The starting design was an antibody Fv set against a largely helical face of a CRM domain-containing protein from Lactobacillaceae.

Target: MEILSGKQKRYLRSQGNQLPAIFSVGKNGLTKIWLGQVLDALRVHELIKISLQQSAVVDIDAAIKFIQKNSQIMIAQKIGHTLLLYLPSSNPDYQKISVEVNELAH

Starting design: VH: QVQLVETGGGLVQPGGSLRLSCEASEISIDFKLMTWVRQAPGKGLEWVSLIRASGRTFLSDSLKGRFTVSRDNSKNTMNLEMNSLRAGDTAVYYCARSNLNKLLYKMVWGQGTTVTVSS VL: AIQLTQSPSSLSASVGDRVTITCQATHDIRKRLNWYQQKPGKAPKLLIYDASNLQTGVPSRFSGSGFGTTFTFTISSLQPEDIATYFCHQDLSSRWIFGPGTKVEIK

Folding the sequences together gives this model.
């Protein structure tokens, strides 16, 4: 089940509210290489924040569509030009946030 | 800046009860992983209890039936109810909070509150 | 239940010496082993998490390694401010366990 409940989203937002944005989308737009870097970061961190620069050629809704079409990344929050992204790690050693998210489903 | 402050320590007789509180500033403790750890004079750190994001609680096996941990979101506190206290419960009690995300991984500790169980 | 041991229980070394502390777990805890420093009268301070990751603001002379059941904590060049007790800690399960501690003093 890859749909986040309201409680799971609130948890993720609670964990993410002080995170710095670690990736941005600029004038080069959305690419598979960029998405690969996002996926690599999520494999370790499970929860990351990204932002669109003012120079970005795509808007936030286009970024969401691209991410959802090309990955299983879940969007936990959208604020202005910032997205909070969640993906459970397949590596048990990095499964800290996903353990808590899964427990909230019960 | 997040701070944790423990209160409720003091002198109590064996068999008595005491309630410790850990109050957080600047941020809600709802959904936070939080823990109690104690340290007897001259001894090491001993884990007491933990509350997960879900609200599920865990207690050290040796303390089950005597201690209860809870979270009170209206006061932004984690509480430790201690009953049937013994001399062996004499310790400094610390609360702590964990961020689990590696980018901001950090443990925040309170300064501790002292519980003395003595006749 | 998982138990942790530490060796040595205490040590005395000169400023500039390399200090090594070991922690043994009774069960495979993968990399879920953390190291804390505690000075007298103070709360514990996290130095190393997940065996080898240095906490922000911690000097680079501190390091850790290990996986499974055997873990090592190292101070590459002991400084006077490093006088403290050092504890290993596992958080693989929600039932945390601390090691007994290693007291580090300056000769």
């Amino acid at each position: 089940m890859e749909i986040l409940s309201g409680k799971q989203k609130r948890y993720l937002r609670s964990q993410g509210n002080q995170l710095p944005a670690i990736f941005s989308v600029g004038k080069n737009g959305l690419t598979k290489i960029w998405l690969g870097q996002v996926l690599d970061a999520l494999r370790v961190h499970e929860l990351i924040k990204i932002s669109l620069q003012q120079s970005a050629v795509v808007d936030i809704d286009a970024a969401i569509k691209f991410i959802q079409k090309n990955s299983q990344i879940m969007i936990a929050q959208k604020i202005g030009h910032t997205l909070l992204l969640y993906l459970p790690s397949s590596n048990p050693d990095y499964q800290k946030i996903s353990v808590e998210v899964n427990e909230l489903a019960h | 800046q997040v701070q944790l402050v423990e209160t409720g320590g003091g002198l109590v007789q064996p068999g008595g009860s005491l309630r410790l509180s850990c109050e957080a500033s600047e941020i809600s403790i709802d959904f936070k992983l939080m823990t109690w750890v104690r340290q007897a004079p001259g001894k090491g750190l001993e884990w007491v209890s933990l509350i997960r994001a879900s609200g599920r609680t865990f207690l050290s096996d040796s303390l089950k039936g005597r201690f209860t941990v809870s979270r009170d979101n209206s006061k932004n506190t984690m509480n430790l109810e201690m009953n049937s206290l013994r001399a062996g419960d004499t310790a400094v009690y610390y609360c702590a909070r964990s961020n689990l995300n590696k980018l901001l991984y950090k443990m925040v500790w309170g300064q501790g509150t002292t519980v003395t169980v003595s006749s | 239940a998982i138990q942790l041991t530490q060796s040595p229980s205490s040590l005395s070394a000169s400023v500039g010496d390399r200090v090594t502390i070991t922690c043994q777990a009774t069960h495979d805890i993968r990399k879920r082993l953390n190291w804390y420093q505690q000075k007298p009268g103070k709360a514990p301070k996290l130095l190393i998490y997940d065996a080898s990751n240095l906490q922000t603001g911690v000097p680079s002379r501190f390091s850790g390694s290990g996986f499974g059941t055997t873990f090592t904590f190292t101070i590459s060049s002991l400084q006077p401010e490093d006088i403290a007790t050092y504890f290993c800690h596992q958080d693989l399960s929600s039932r945390w366990i601390f090691g007994p501690g290693t007291k580090v003093e300056i000769k």

Numbering runs sequentially along each chain. VH Phe31 lay against the target helix around Tyr11, CDR-H2 faced target Glu100 and Glu103, and CDR-H3 reached toward target Leu19. VL met target Asp93, Tyr94 and Lys96. No binding was measured; every structure and outcome here is a prediction.

## Variant 1

VH received glutamate in place of Asp30, glutamine in place of Asn101 and arginine in place of Lys106. Asp30 had grazed target Ser14, and Lys106 had no stable contact. Asn101 had touched target Leu19 and Ile97 and hydrogen-bonded to the Leu47 backbone.

The variant ranked higher and became the parent sequence. Only position 101 changed partners, with the longer amide bonding to the target Gln15 backbone. That may have helped, though no replacement was tested alone.

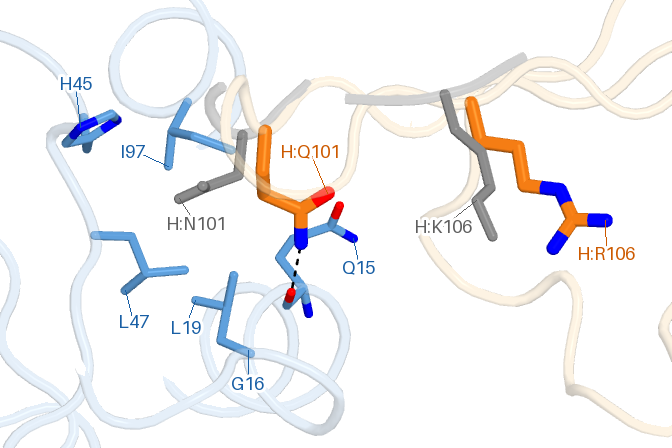
VH glutamine in place of Asn101 and arginine in place of Lys106 near target Gln15 and Leu47, with old side chains gray, new ones orange and target residues blue. The close-ups each come from a single predicted structure, whose polar contacts are dashed; only those that persist from model to model count as bonds in the text.

## Variant 2

Next came phenylalanine in place of VH Lys32, which had hydrogen-bonded to target Ser14, and glycine in place of VH Lys102, which had rested on target His45.

The ranking was essentially unchanged, and the parent stayed. Both new residues made only glancing contact, while VH Phe31 gained a backbone hydrogen bond to target Gln15. Neither lysine seemed essential.

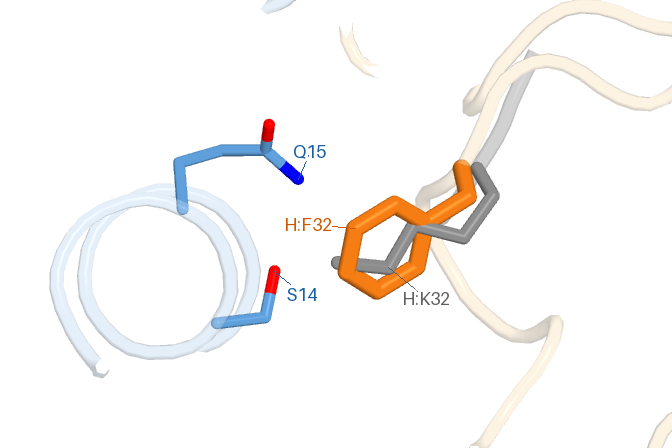
VH phenylalanine in place of Lys32, with target Ser14 and Gln15.

## Variant 3

VH took leucine in place of Ile27, lysine in place of Phe31 and tyrosine in place of Leu100. Ile27 had no lasting contact, Phe31 had covered target Lys7, Arg10, Tyr11 and Leu104, and Leu100 had met target Lys96 and Glu100.

Computed binding fell sharply, and no reliable pose emerged. One plausible cause was exchanging a ring for a positive charge beside target Lys7 and Arg10.

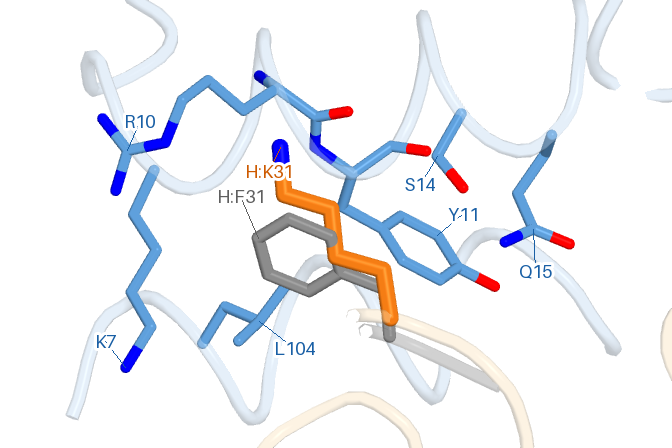
VH lysine in place of Phe31, overlaid on the parent's pose, with target Lys7, Arg10 and Tyr11.

## Variant 4

This variant had valine in place of VH Ile27, leucine in place of VL Arg32 and glutamate in place of VL Asp50. Ile27 was not a contact. Arg32 had leaned on target Lys96 despite their like charges, and Asp50 had formed a salt bridge with that lysine.

It came out behind in the prediction. Both new VL residues only brushed Lys96. Glutamate kept the charge but lost the bridge, suggesting that length mattered too.

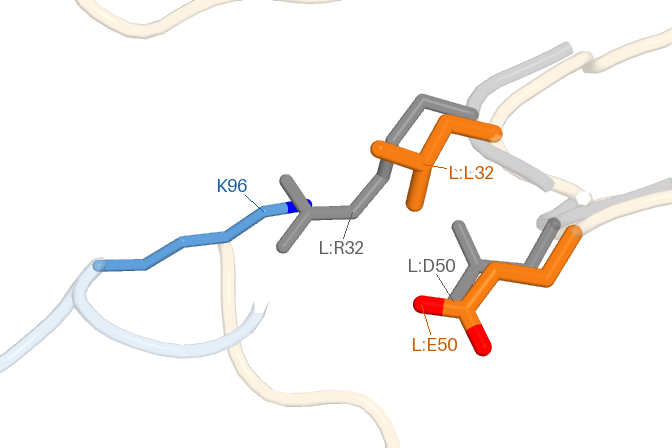
VL leucine in place of Arg32 and glutamate in place of Asp50 beside target Lys96, with the parent overlaid on the new pose.

## Variant 5

VH carried glycine in place of Glu30, which had skimmed target Ser14, and tyrosine in place of Arg52, which had formed salt bridges with target Glu100 and Glu103.

The pair was computed to be highly unfavorable, leaving the pose uncertain. Losing the positive charge facing those glutamates was the likelier cause.

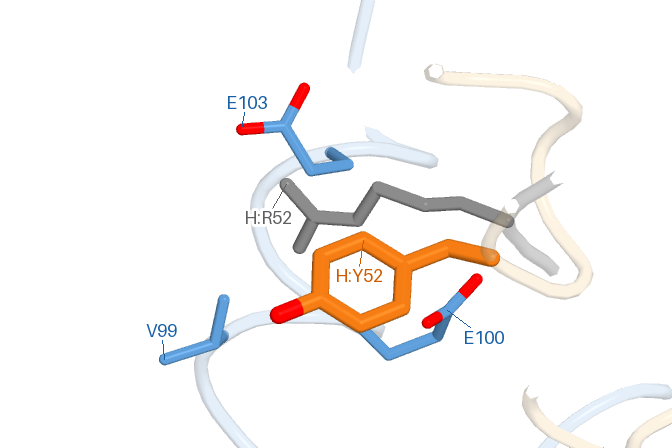
VH tyrosine in place of Arg52, with target Glu100 and Glu103.

## Variant 6

The VH replacements were leucine in place of Phe31, valine in place of Ser54 and isoleucine in place of Leu100. Phe31 had spanned the patch around target Tyr11, Ser54 had hydrogen-bonded to target Glu103, and Leu100 had touched target Lys96 and Glu100.

The variant ranked far lower. Leu31 no longer reached target Lys7 or Leu104, Val54 touched Leu104 but lost the hydrogen bond, and Ile100 let go of Glu100. Greasy character alone apparently could not substitute for shape and polar pairing.

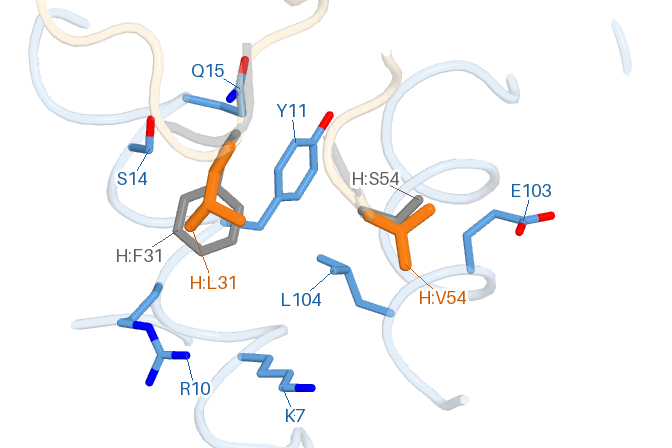
VH leucine in place of Phe31 and valine in place of Ser54, with target Tyr11, Glu103 and Leu104.

## Variant 7

Here there was valine in place of VH Ala53, which had nestled against target Tyr11 and Glu100, and tyrosine in place of VL Asp50, the partner of target Lys96.

Computed binding went down steeply, with no dependable pose. Tyrosine could not form the salt bridge, and valine may have crowded a snug site.

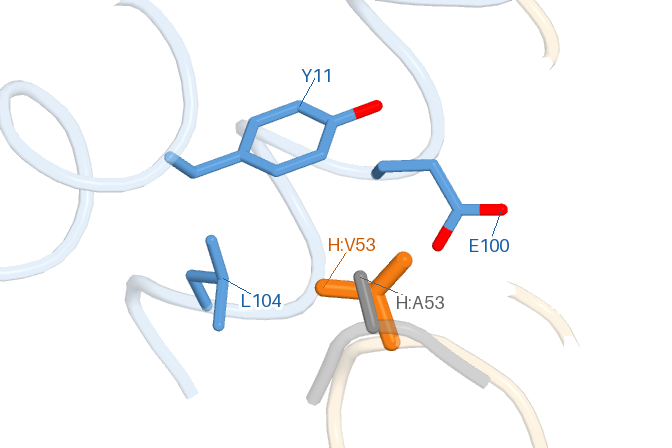
VH valine in place of Ala53, with target Tyr11, Glu100 and Leu104.

## Variant 8

Tyrosine in place of VH Arg52 returned, with lysine in place of VH Leu104 and lysine in place of VL Arg30. Arg52 had paired with the target glutamates, Leu104 had touched target Gln18 and Leu19, and Arg30 had bridged to target Asp93.

The prediction put it far behind and could not settle on a pose. The echo of variant 5 pointed toward Arg52, although charge beside Leu19 may also have hurt.

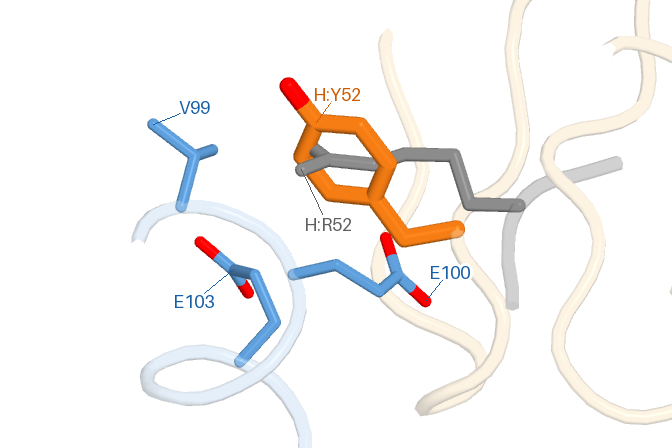
VH tyrosine in place of Arg52, with target Val99, Glu100 and Glu103.

## Variant 9

This one combined phenylalanine in place of VH Leu100, proline in place of VH Tyr105 and lysine in place of VL Asp50. All had contacted target Lys96, through packing, a light touch and a salt bridge respectively.

It ranked much lower, without a trustworthy pose. Charge reversal probably repelled Lys96, and the ring or the proline could have distorted CDR-H3.

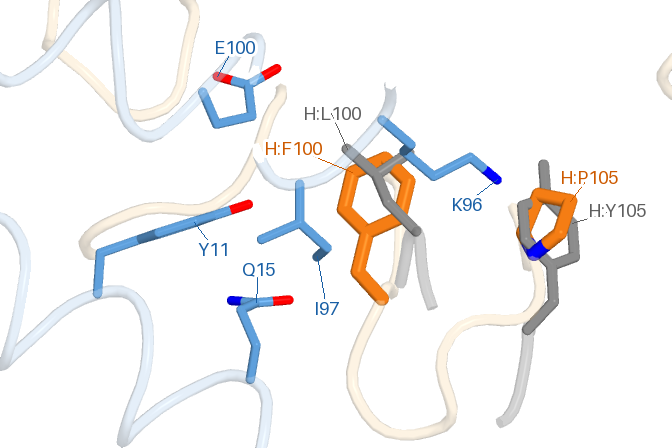
VH phenylalanine in place of Leu100 and proline in place of Tyr105, with target Lys96, Ile97 and Glu100.

## Variant 10

The replacements were serine in place of VH Leu100, histidine in place of VL Lys31 and leucine in place of VL Arg32. Leu100 and Arg32 had both packed against target Lys96, and Lys31 against target Asp93.

These were computed to be unfavorable. Each new residue made only faint contact, and VH Arg52 lost its bridge to target Glu100. The shorter side chains probably left this region loosely filled, despite a new bridge from VH Glu30 to target Arg10.

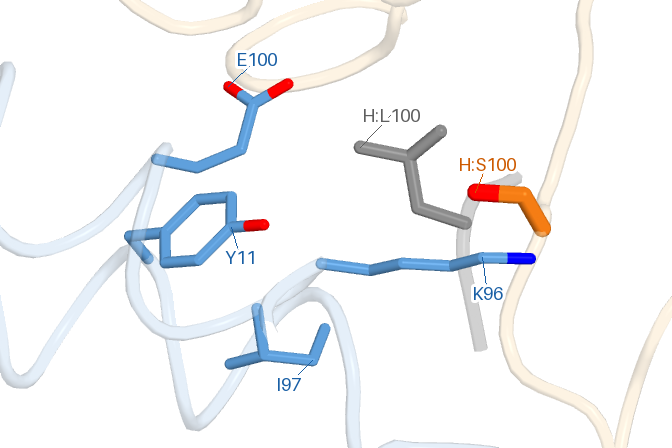
VH serine in place of Leu100, with target Lys96 and Glu100.

## Variant 11

Glycine in place of VH Phe31 came with valine in place of VH Gln101 and leucine in place of VL Lys31. The old residues had engaged the target's Tyr11 patch, Gln15 backbone and Asp93, respectively.

Computed binding dropped heavily, and the pose was unresolved. Removing a ring, a hydrogen-bonding amide and a charge together probably cost too much.

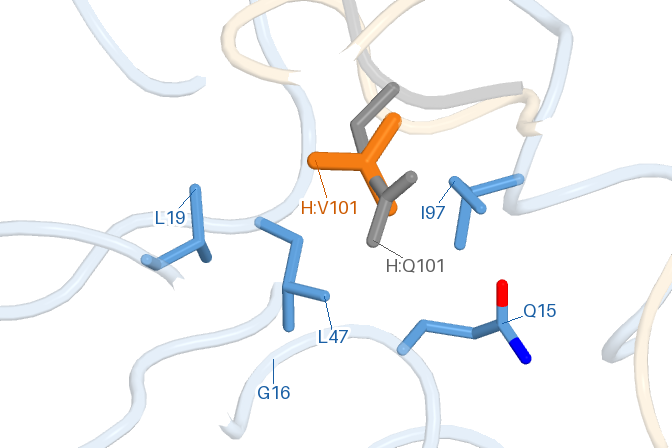
VH valine in place of Gln101, with target Gln15, Leu19 and Leu47.

## Variant 12

VH received phenylalanine in place of Lys32, leucine in place of Ser98 and glutamate in place of Met107. Only Lys32 had a steady contact, its hydrogen bond to target Ser14.

This came out far ahead in the prediction and became the parent sequence. Phe32 settled on target Gln15, VH Leu33 and Arg52 packed against target Glu100, and VH Gln101 switched to the target Leu47 backbone. Leu98 and Glu107 made no steady target contact, so contacts did not fully explain the gain. Since Phe32 had brought no net benefit in variant 2, they may have helped by shaping the loops.

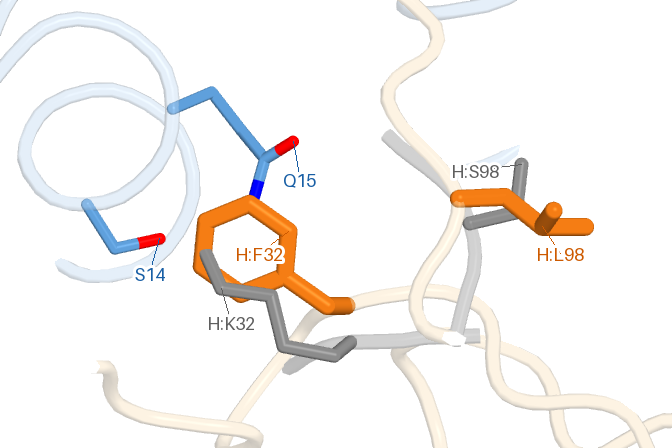
VH phenylalanine in place of Lys32 and leucine in place of Ser98, with target Ser14 and Gln15.

## Variant 13

VH took isoleucine in place of Leu104, by now resting on target Pro20, and asparagine in place of Tyr105, which had hydrogen-bonded to the backbone of target Gln18 and Leu19.

Computed binding went up, making this the parent sequence. Ile104 touched both Leu19 and Pro20. Asn105 withdrew from the target, while VH Arg106 bonded to the backbone of target Gln15 and Asn17. Removing the ring may have made room for that arginine.

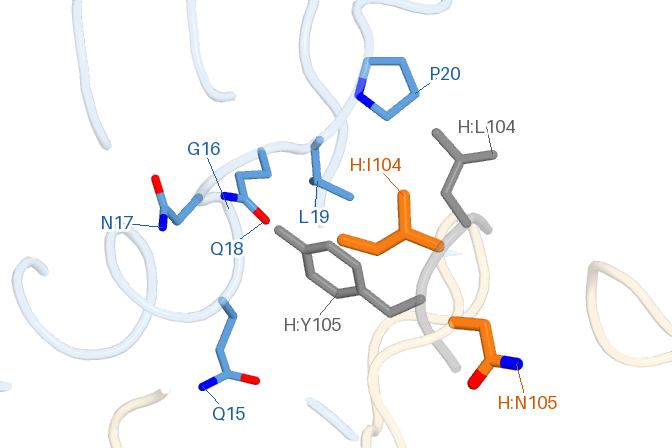
VH isoleucine in place of Leu104 and asparagine in place of Tyr105, with the target stretch from Gln15 to Pro20.

## Variant 14

This variant had glycine in place of VH Phe31, asparagine in place of VH Gln101 and asparagine in place of VL Lys31. Phe31 had covered the target's Tyr11 patch, Gln101 had touched target Leu19 and Ile97, and Lys31 had hydrogen-bonded to target Tyr94.

It ranked far lower. Gly31 offered only a backbone bond to Gln15, Asn101 lost Ile97, and VL Asn31 lost Tyr94. VH Ala53 also released target Glu100. The missing ring was the leading suspect, since every variant lacking it fell far behind.

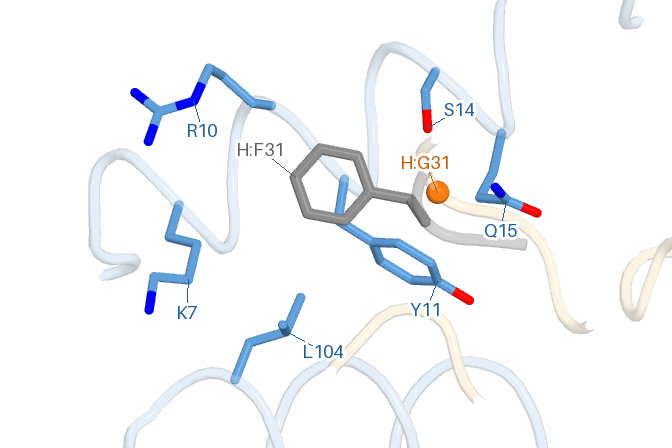
VH glycine in place of Phe31, with target Arg10, Tyr11 and Leu104.

## Variant 15

VH carried isoleucine in place of Leu33, valine in place of Ala53 and glutamate in place of Ser54. Leu33 and Ala53 had touched target Glu100, and Ser54 had hydrogen-bonded to target Glu103.

The prediction placed it behind. Glu54 gained a bridge to target Lys7 but put negative charge beside Glu103. Val53 and Glu54 reached target Leu104, while VH Phe31 lost that contact, so the added bulk may have displaced better packing.

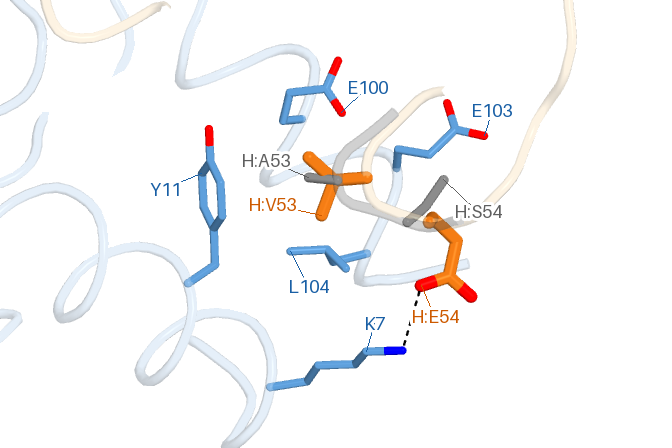
VH valine in place of Ala53 and glutamate in place of Ser54, with target Lys7, Glu103 and Leu104.

## What the predictions favored

The best design was variant 13, which also carried the replacements from variants 1 and 12. It ranked far above the start, with a confidently predicted interface.

Final design: VH: QVQLVETGGGLVQPGGSLRLSCEASEISIEFFLMTWVRQAPGKGLEWVSLIRASGRTFLSDSLKGRFTVSRDNSKNTMNLEMNSLRAGDTAVYYCARLNLQKLINREVWGQGTTVTVSS VL: AIQLTQSPSSLSASVGDRVTITCQATHDIRKRLNWYQQKPGKAPKLLIYDASNLQTGVPSRFSGSGFGTTFTFTISSLQPEDIATYFCHQDLSSRWIFGPGTKVEIK

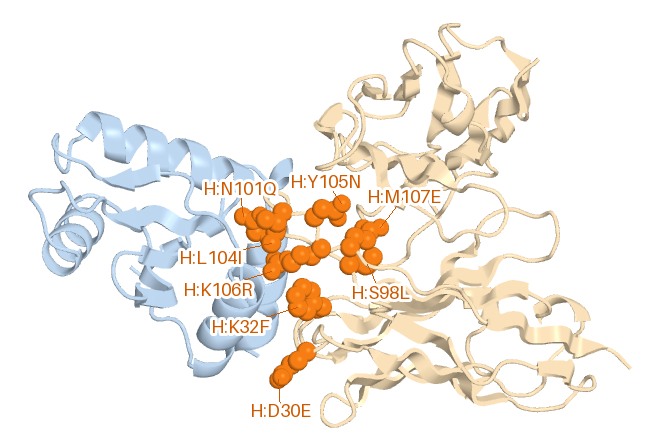
The final complex, with the target pale blue, the binder pale orange and side chains that differ from the start as orange spheres.

Replacements always came in groups, so these preferences are inferences. The predictions favored an aromatic ring at VH 31 over the target's Tyr11 patch, and arginine at VH 52 facing target Glu100 and Glu103, followed by a small alanine and a hydrogen-bonding serine. Target Lys96 was best met by VH Leu100, VL Arg32 and the short acid of VL Asp50, and target Asp93 and Tyr94 by basic residues at VL 30 and 31. CDR-H3 did best with a branched hydrophobic residue at 104 against target Leu19 and Pro20, and with Gln101 and Arg106 donating hydrogen bonds to the target backbone.

The predictions argued against removing the Phe31 ring, breaking the charge pairs, enlarging VH 53 and 54, or changing the size or shape of VH Leu100.